Side-chain replacements in a nanobody designed against a monooxygenase

The target was a monooxygenase from Actinomycetes: MLGLTVRWSLADAADGVEDRLATYVAETSHARFTGMAGLRFKIWRMVRGEWFEGCYVFATDEARAEFERTFTEGADTSPGSQIIGSSPILIEACDIVAVAEGWDGFAATPRC

The starting nanobody, numbered sequentially like the target, was: EVQLVESGGGLVQAGGSLRLSCVASGITVEKSFLAWYRQPPGNERDWVATIYRDMTFYADSVKGRFTVSRDNAKNTLYLQMNSLEPEDTATYYCWDIENRIWGQGTLVTVSS

A model of the two together, with the target as the first chain:
Amino acid sequence: MLGLTVRWSLADAADGVEDRLATYVAETSHARFTGMAGLRFKIWRMVRGEWFEGCYVFATDEARAEFERTFTEGADTSPGSQIIGSSPILIEACDIVAVAEGWDGFAATPRC
Amino acid sequence: EVQLVESGGGLVQAGGSLRLSCVASGITVEKSFLAWYRQPPGNERDWVATIYRDMTFYADSVKGRFTVSRDNAKNTLYLQMNSLEPEDTATYYCWDIENRIWGQGTLVTVSS
Repeated sequence: MLGLTVRWSLADAADGVEDRLATYVAETSHARFTGMAGLRFKIWRMVRGEWFEGCYVFATDEARAEFERTFTEGADTSPGSQIIGSSPILIEACDIVAVAEGWDGFAATPRC
Repeated sequence: EVQLVESGGGLVQAGGSLRLSCVASGITVEKSFLAWYRQPPGNERDWVATIYRDMTFYADSVKGRFTVSRDNAKNTLYLQMNSLEPEDTATYYCWDIENRIWGQGTLVTVSS
């Protein structure tokens, strides 16, 4: 399994949590994962007021498993959990059936 | 290599105050996700407080009594503890969340 999904609920989070998460991603988390060994790519996803999610695609099952183990051990105190005020509601390994790249390609470090 | 060194622990009367310090090397406290934990005698380590950029977070048991802060020039993390209670007796550790590095700890004893 090369995929990992980590999701938090935002339903009970304090006002402004979405902007604080976006700031954390832009200032710290994006740099941490850019160029990370064993990772093909990561997408941070959100529906405001509902959920925040990290979606990972790893190069090998071993890299995915090691990351998942390490994240799960510290999940309750992870940066996302601290900013949101609650632990993840989902930590799920999955198969990556396919990845397609469209004509516009992938920009390695897009900024909002 | 990341190192964290706590100091400032000691014996204090109930209702008193104490400030703990954590001097960091190998990281910049200004840009780091840092926390204080405590381990009461015979118990597990409990989360106390976290600081990241302009964000601070506190366990319910210490809100309003403890303040986490940092001095970027000294690369030092602080925990100001006011209105101390005997239940605050513990070894206090600083923790680098992302690097997963503990300090050695400093003992705080609050006498009744």

All structures and effects on binding described here were computed, not measured in a laboratory.

The first mutant of the nanobody, p.Phe33Lys+p.Met55Val+p.Ile97Ala, ranked far worse than the starting design, which served as the reference. In the binder, Phe33 of CDR1 had rested against the target's Tyr24, Pro79, Gln82 and Ile83, Met55 of CDR2 against Arg20 and Ile83, and Ile97 of CDR3 against Pro79. The mutant could not be placed reliably. Putting a charge on this largely nonpolar patch while shortening two hydrophobic side chains may have undermined the packing.

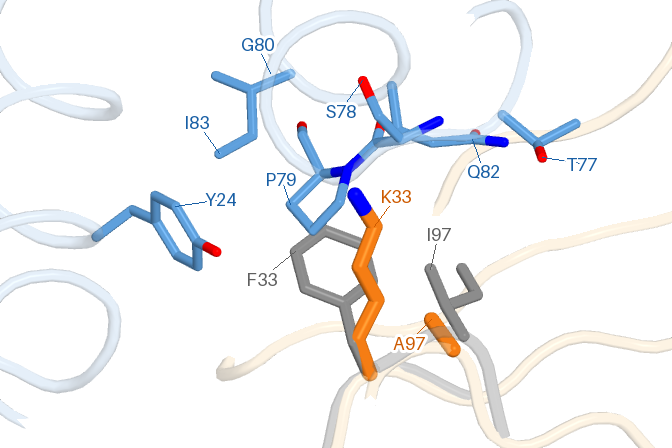
The replacements p.Phe33Lys and p.Ile97Ala are overlaid on the reference pose near target Tyr24, Pro79 and Ile83, with old side chains gray, new ones orange and target residues blue. Throughout, dashed lines are the polar contacts of just the one model drawn; some don't hold up in repeat predictions, and the text doesn't count them.

The mutant p.Phe33Ala+p.Tyr52His+p.Ile97Phe was expected to reduce affinity sharply. The binder's Tyr52, in CDR2, had lain against target Tyr24 and Thr28 and hydrogen-bonded to the latter. Histidine has a shorter reach, and alanine removed the ring at position 33 altogether. No dependable complex emerged to show whether the larger Phe97 filled any vacated space.

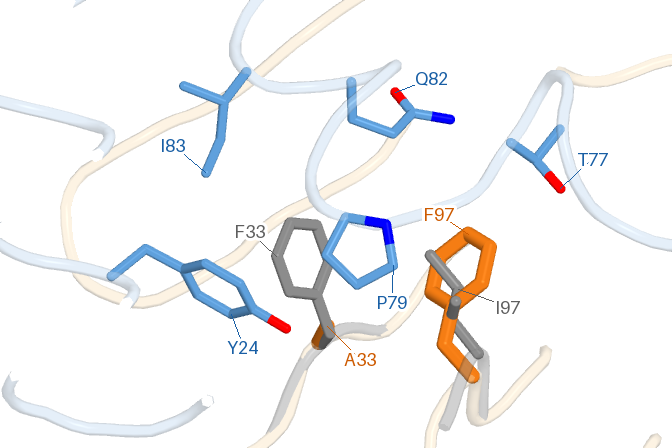
The replacements p.Ile97Phe and p.Phe33Ala are overlaid on the reference pose beside target Tyr24, Pro79 and Ile83.

With p.Phe33Tyr+p.Arg53Ala+p.Ile97Leu, the ranking was again far worse and the binding geometry uncertain. Alanine could not maintain the salt bridge from the binder's Arg53, in CDR2, to target Glu27. The other replacements altered side chains that had met target Pro79, so the loss could not be assigned to any one change.

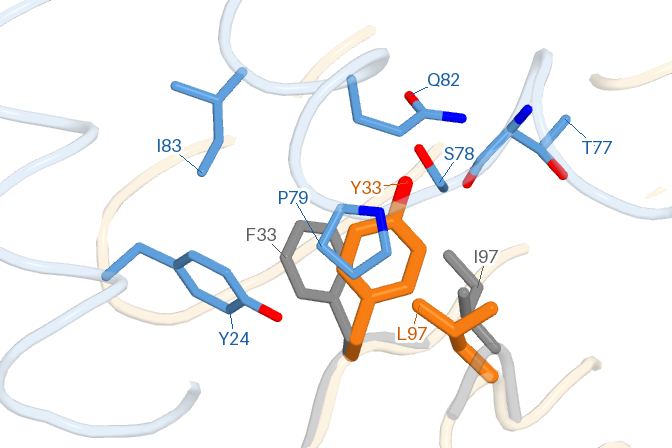
The replacements p.Phe33Tyr and p.Ile97Leu are overlaid on the reference pose around target Pro79.

A large reduction in affinity was also predicted for p.Phe33Leu+p.Phe57Tyr+p.Glu98Lys. The binder's Phe57, in CDR2, had covered target Gln82 and Ile83, while its Glu98, in CDR3, had hydrogen-bonded to target Tyr24. The new contacts could not be established. Lysine reversed a charge near the target's Arg32 and leucine offered no flat ring at position 33, either of which might have contributed.

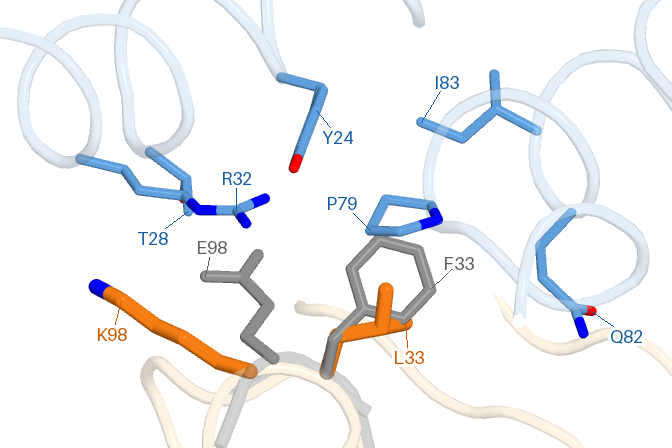
The replacements p.Phe33Leu and p.Glu98Lys are overlaid on the reference pose near target Tyr24, Arg32 and Pro79.

The single replacement p.Phe33Tyr ranked far worse and yielded no reliable pose. It added only a hydroxyl to the ring that had nestled among target Tyr24, Pro79, Gln82 and Ile83. This suggested a closely fitted site, with little room for another atom or no partner for a buried polar group.

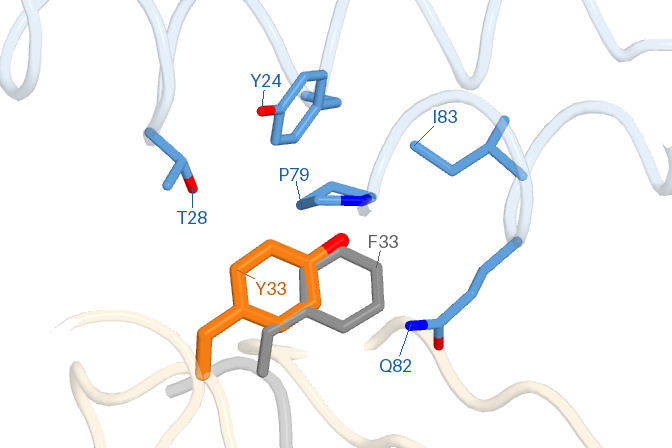
The replacement p.Phe33Tyr is shown among target Tyr24, Pro79, Gln82 and Ile83.

The mutant p.Phe57Val was expected to reduce affinity, and its placement on the target was doubtful. Valine is hydrophobic but short, and probably could not span target Gln82 and Ile83 as the phenyl ring had.

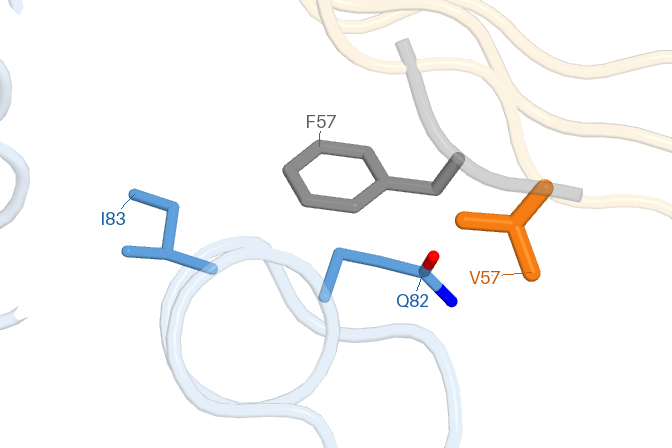
The replacement p.Phe57Val is shown beside target Gln82 and Ile83.

The combination p.Tyr52Phe+p.Phe57Ile+p.Glu98Asp ranked worse, also without a trustworthy complex. These conservative replacements removed the hydroxyl available to target Thr28, took the ring away from target Gln82 and Ile83, and shortened the acid that had reached target Tyr24. Their separate costs were unresolved.

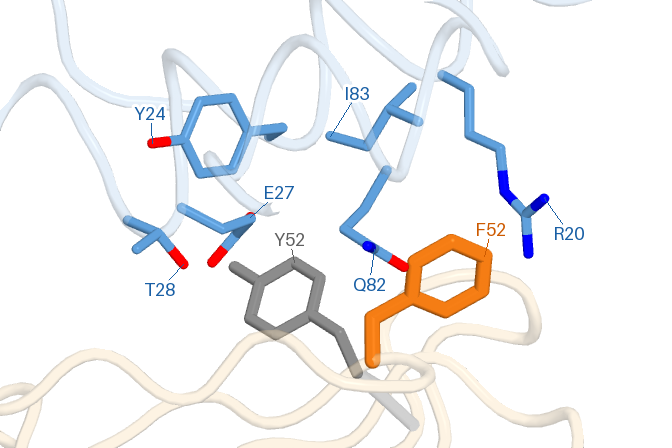
The replacement p.Tyr52Phe is shown near target Tyr24, Glu27 and Thr28.

Affinity was expected to fall with p.Tyr52Leu alone. Tyrosine had provided both a broad face against target Tyr24 and Thr28 and a hydrogen bond to Thr28. Leucine has neither ring nor hydroxyl, a plausible explanation, although the mutant's own contacts remained undefined.

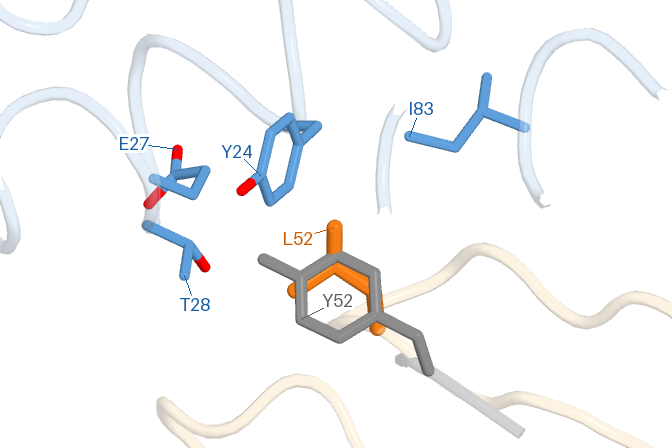
The replacement p.Tyr52Leu is shown near target Tyr24 and Thr28.

The mutant p.Phe57Trp was expected to enhance affinity and became the reference. Tryptophan kept the packing against target Gln82 and Ile83 and added a hydrogen bond to the Gln82 backbone. Its indole offers a wide surface together with an NH donor, which probably suited this helical site. Elsewhere, the binder's framework Trp47 lost contact with target Gln82, and its Arg100, in CDR3, gained a hydrogen bond to the side chain of target Thr70.

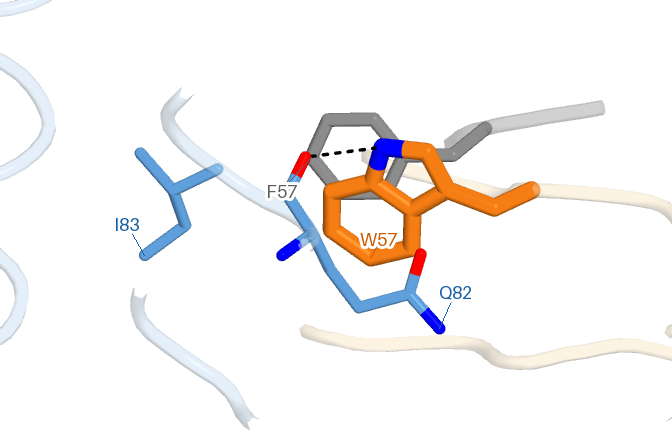
The replacement p.Phe57Trp is shown against target Gln82 and Ile83.

Against this new reference, p.Phe33Ser+p.Thr50Ser+p.Arg100Lys ranked far worse. The binder's Thr50, in CDR2, had hydrogen-bonded to target Gln82, and its Arg100 had engaged target Thr70 while lying close to the like charge of target Arg32. No convincing pose was found. Loss of the Phe33 ring was a likely contributor, given that position's sensitivity, but it was not isolated here.

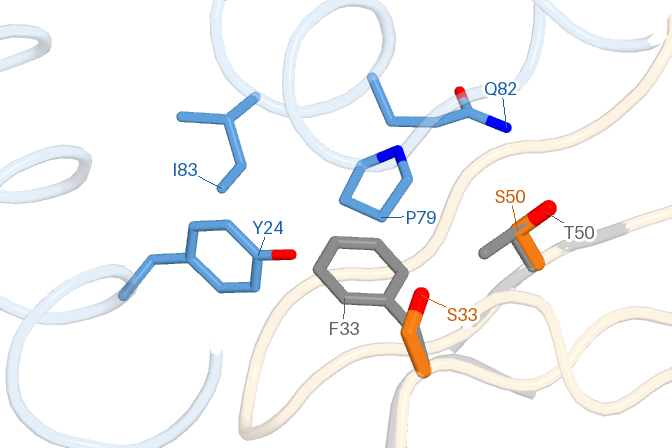
The replacements p.Phe33Ser and p.Thr50Ser are overlaid on the reference pose near target Pro79, Gln82 and Ile83.

The replacement p.Glu98Gln was expected to reduce affinity greatly and left the complex ill defined. In the reference, the binder's Glu98 had hydrogen-bonded to target Tyr24 and met target Arg32 through packing, a backbone hydrogen bond and a salt bridge. Glutamine preserved the size but not the charge, which may have mattered particularly while the binder's Arg100 sat near that target arginine.

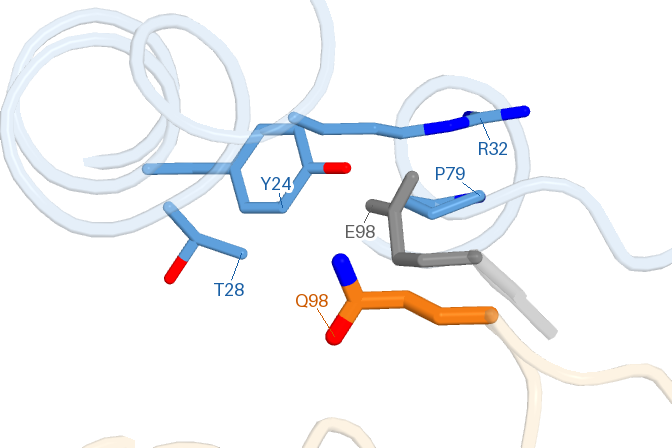
The replacement p.Glu98Gln is shown near target Tyr24 and Arg32.

The mutant p.Tyr52Glu ranked far worse, with no credible placement. Besides giving up the ring that had contacted target Tyr24 and Thr28, it introduced an acid near target Glu27. Repulsion could explain why it fared worse than the neutral leucine had.

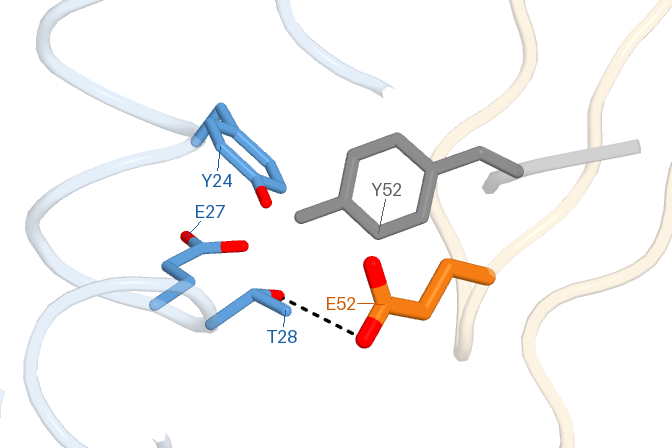
The replacement p.Tyr52Glu is shown near target Tyr24, Glu27 and Thr28.

For p.Arg53Leu, the prediction was reduced affinity. The salt bridge to target Glu27 disappeared, and leucine only grazed target Thr23. The binder's Trp47 also lost its packing against target Thr77, and its Arg100 lost both a hydrogen bond to target Thr70 and its proximity to target Arg32. Position 53 seemed better served by a long, positive side chain than by a hydrophobic one.

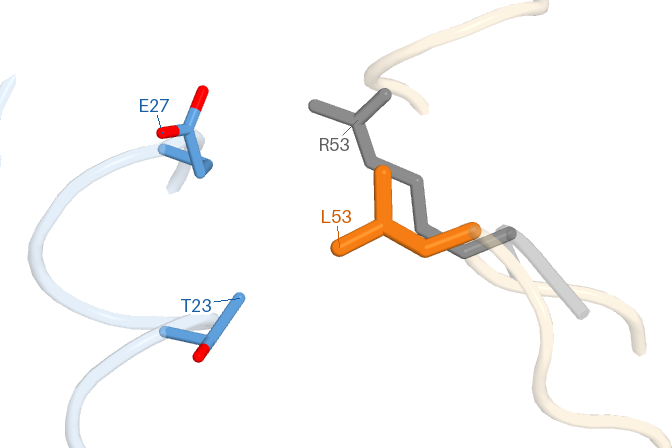
The replacement p.Arg53Leu is shown beside target Thr23 and Glu27.

The mutant p.Phe33Trp+p.Arg53Leu+p.Arg100Leu ranked far worse and could not be positioned with confidence. It again lacked the charge that paired with target Glu27, and it gave up the side chain that bonded to target Thr70. The bulky indole may also have crowded the space between target Tyr24, Pro79 and Ile83.

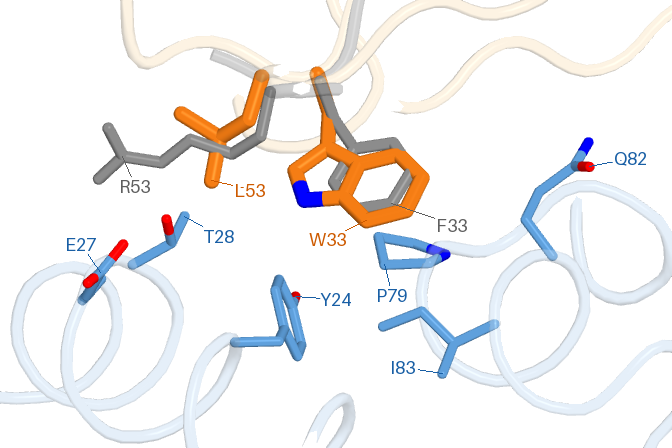
The replacements p.Phe33Trp and p.Arg53Leu are shown near target Tyr24, Glu27, Pro79 and Ile83.

In CDR3, p.Ile97Thr+p.Glu98Ser+p.Arg100Gln ranked better and was carried forward as the reference. The binder's Thr97 still met target Pro79, but Ser98 only brushed target Thr28 and Arg32, without the former hydrogen bonds or salt bridge. Gln100 left target Thr70 and lay against Arg32. The backbone of binder Lys31 gained a hydrogen bond to target Thr28, while binder Tyr52 shifted its bond from Thr28 to Glu27. Removing the positive charge beside target Arg32 may have made the acid at position 98 dispensable, although no replacement could be credited individually.

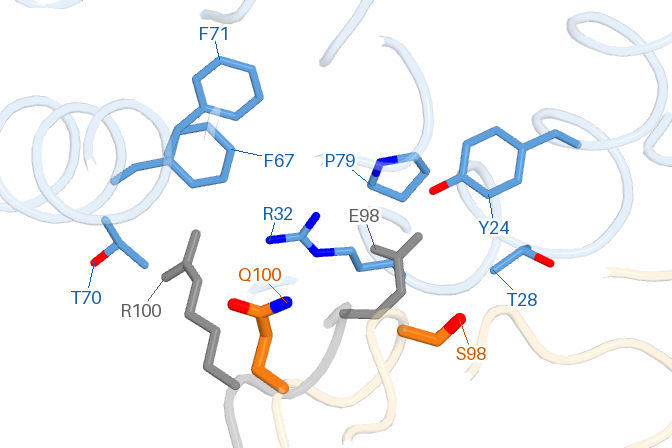
The replacements p.Glu98Ser and p.Arg100Gln are shown near target Thr28, Arg32 and Thr70.

The mutant p.Ser32His+p.Ser98Glu+p.Asn99Asp was expected to enhance affinity further and became the reference in turn. The restored Glu98 packed against target Thr28 and Arg32 without regaining its salt bridge. Binder positions 32, in CDR1, and 99, in CDR3, made no persistent target contact before or after. The binder's Tyr52 returned from target Glu27 to pack and hydrogen-bond with Thr28, while its Phe33 and Met55 lost contact with target Gln82 and Arg20, respectively. Fuller packing may have helped, but the contacts did not settle the cause.

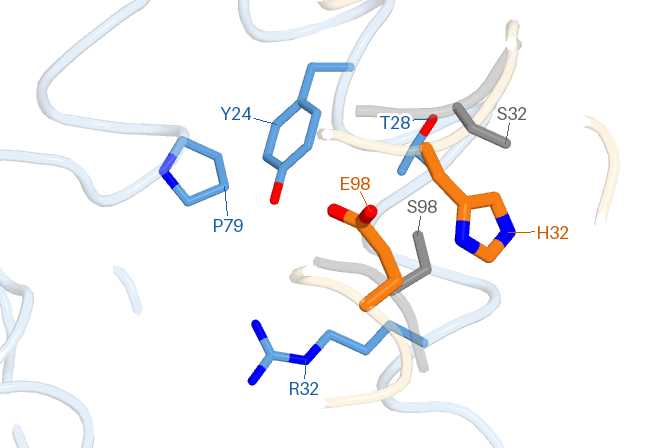
The replacements p.Ser98Glu and p.Ser32His are shown with target Tyr24, Thr28 and Arg32.

A steep fall in affinity was predicted for p.Phe33Met+p.Arg53Asp+p.Trp57Phe, which gave no dependable pose. A flexible chain replaced the ring that had met target Tyr24, Pro79 and Ile83, an acid replaced the partner of target Glu27, and the donor to the target's Gln82 backbone was removed. Each could have contributed.

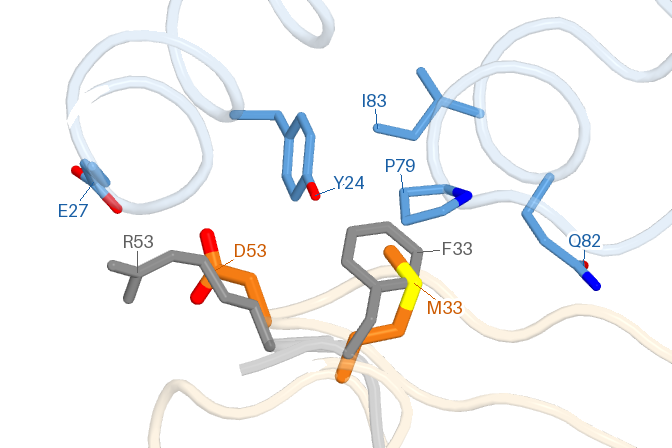
The replacements p.Phe33Met and p.Arg53Asp are shown near target Tyr24, Glu27, Pro79 and Ile83.

The mutant p.Lys31Arg+p.Tyr52Trp+p.Thr97Lys ranked far worse. The binder's Arg31 kept the backbone hydrogen bond to target Thr28, and Lys97 still touched target Pro79. Trp52 lost the packing and hydrogen bond with target Thr28, lying instead against Thr23, Tyr24 and Ile83. Binder Phe33, Arg53 and Met55 gained packing with target Gln82, Thr23 and Arg20, respectively. The lost bond or the charge beside target Pro79 may have outweighed these gains, but the contacts alone did not explain so large a drop.

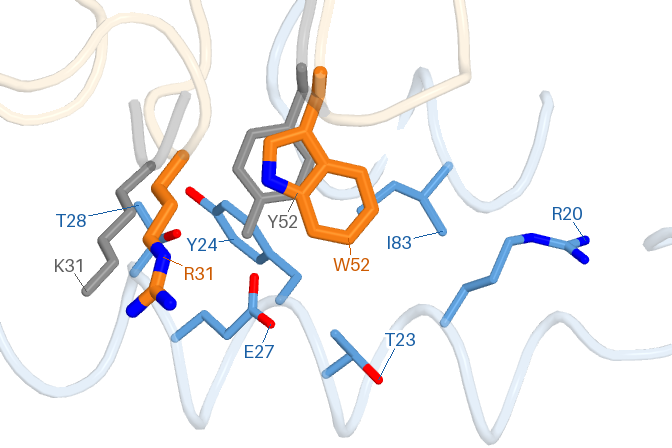
The replacements p.Tyr52Trp and p.Lys31Arg are shown near target Thr23, Tyr24, Thr28 and Ile83.

The best design overall was p.Ser32His+p.Phe57Trp+p.Ile97Thr+p.Asn99Asp+p.Arg100Gln, which ranked far better than the starting nanobody and had a confidently predicted interface. Its sequence was: EVQLVESGGGLVQAGGSLRLSCVASGITVEKHFLAWYRQPPGNERDWVATIYRDMTWYADSVKGRFTVSRDNAKNTLYLQMNSLEPEDTATYYCWDTEDQIWGQGTLVTVSS

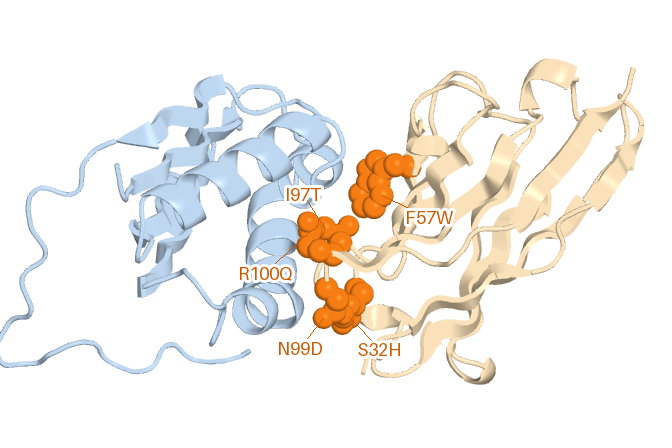
The whole final complex is shown with the target pale blue, the binder pale orange and the side chains that differ from the start as orange spheres.

The predictions favored a binder that covered this mostly helical surface with well-fitted aromatic rings. Phenylalanine suited position 33, against target Tyr24, Pro79 and Ile83, and every mutant altered there ranked far worse. Tyrosine at 52 supplied packing and a hydrogen bond at target Thr28, while tryptophan at 57 covered target Gln82 and Ile83 and bonded to the Gln82 backbone. Around these rings, binder Arg53 paired with target Glu27, Thr50 bonded to Gln82, the Lys31 backbone bonded to Thr28, and framework Tyr37 and Trp47 met the loop residue Thr77.

In CDR3, the predictions favored threonine at 97 beside target Pro79, glutamate at 98 against target Thr28 and Arg32, and neutral glutamine at 100, though these were supported as a combination. They disfavored even an added hydroxyl at binder position 33, leucine or an acid at 52, a small side chain at 57, loss of the positive charge at 53, and neutralizing Glu98 while Arg100 remained.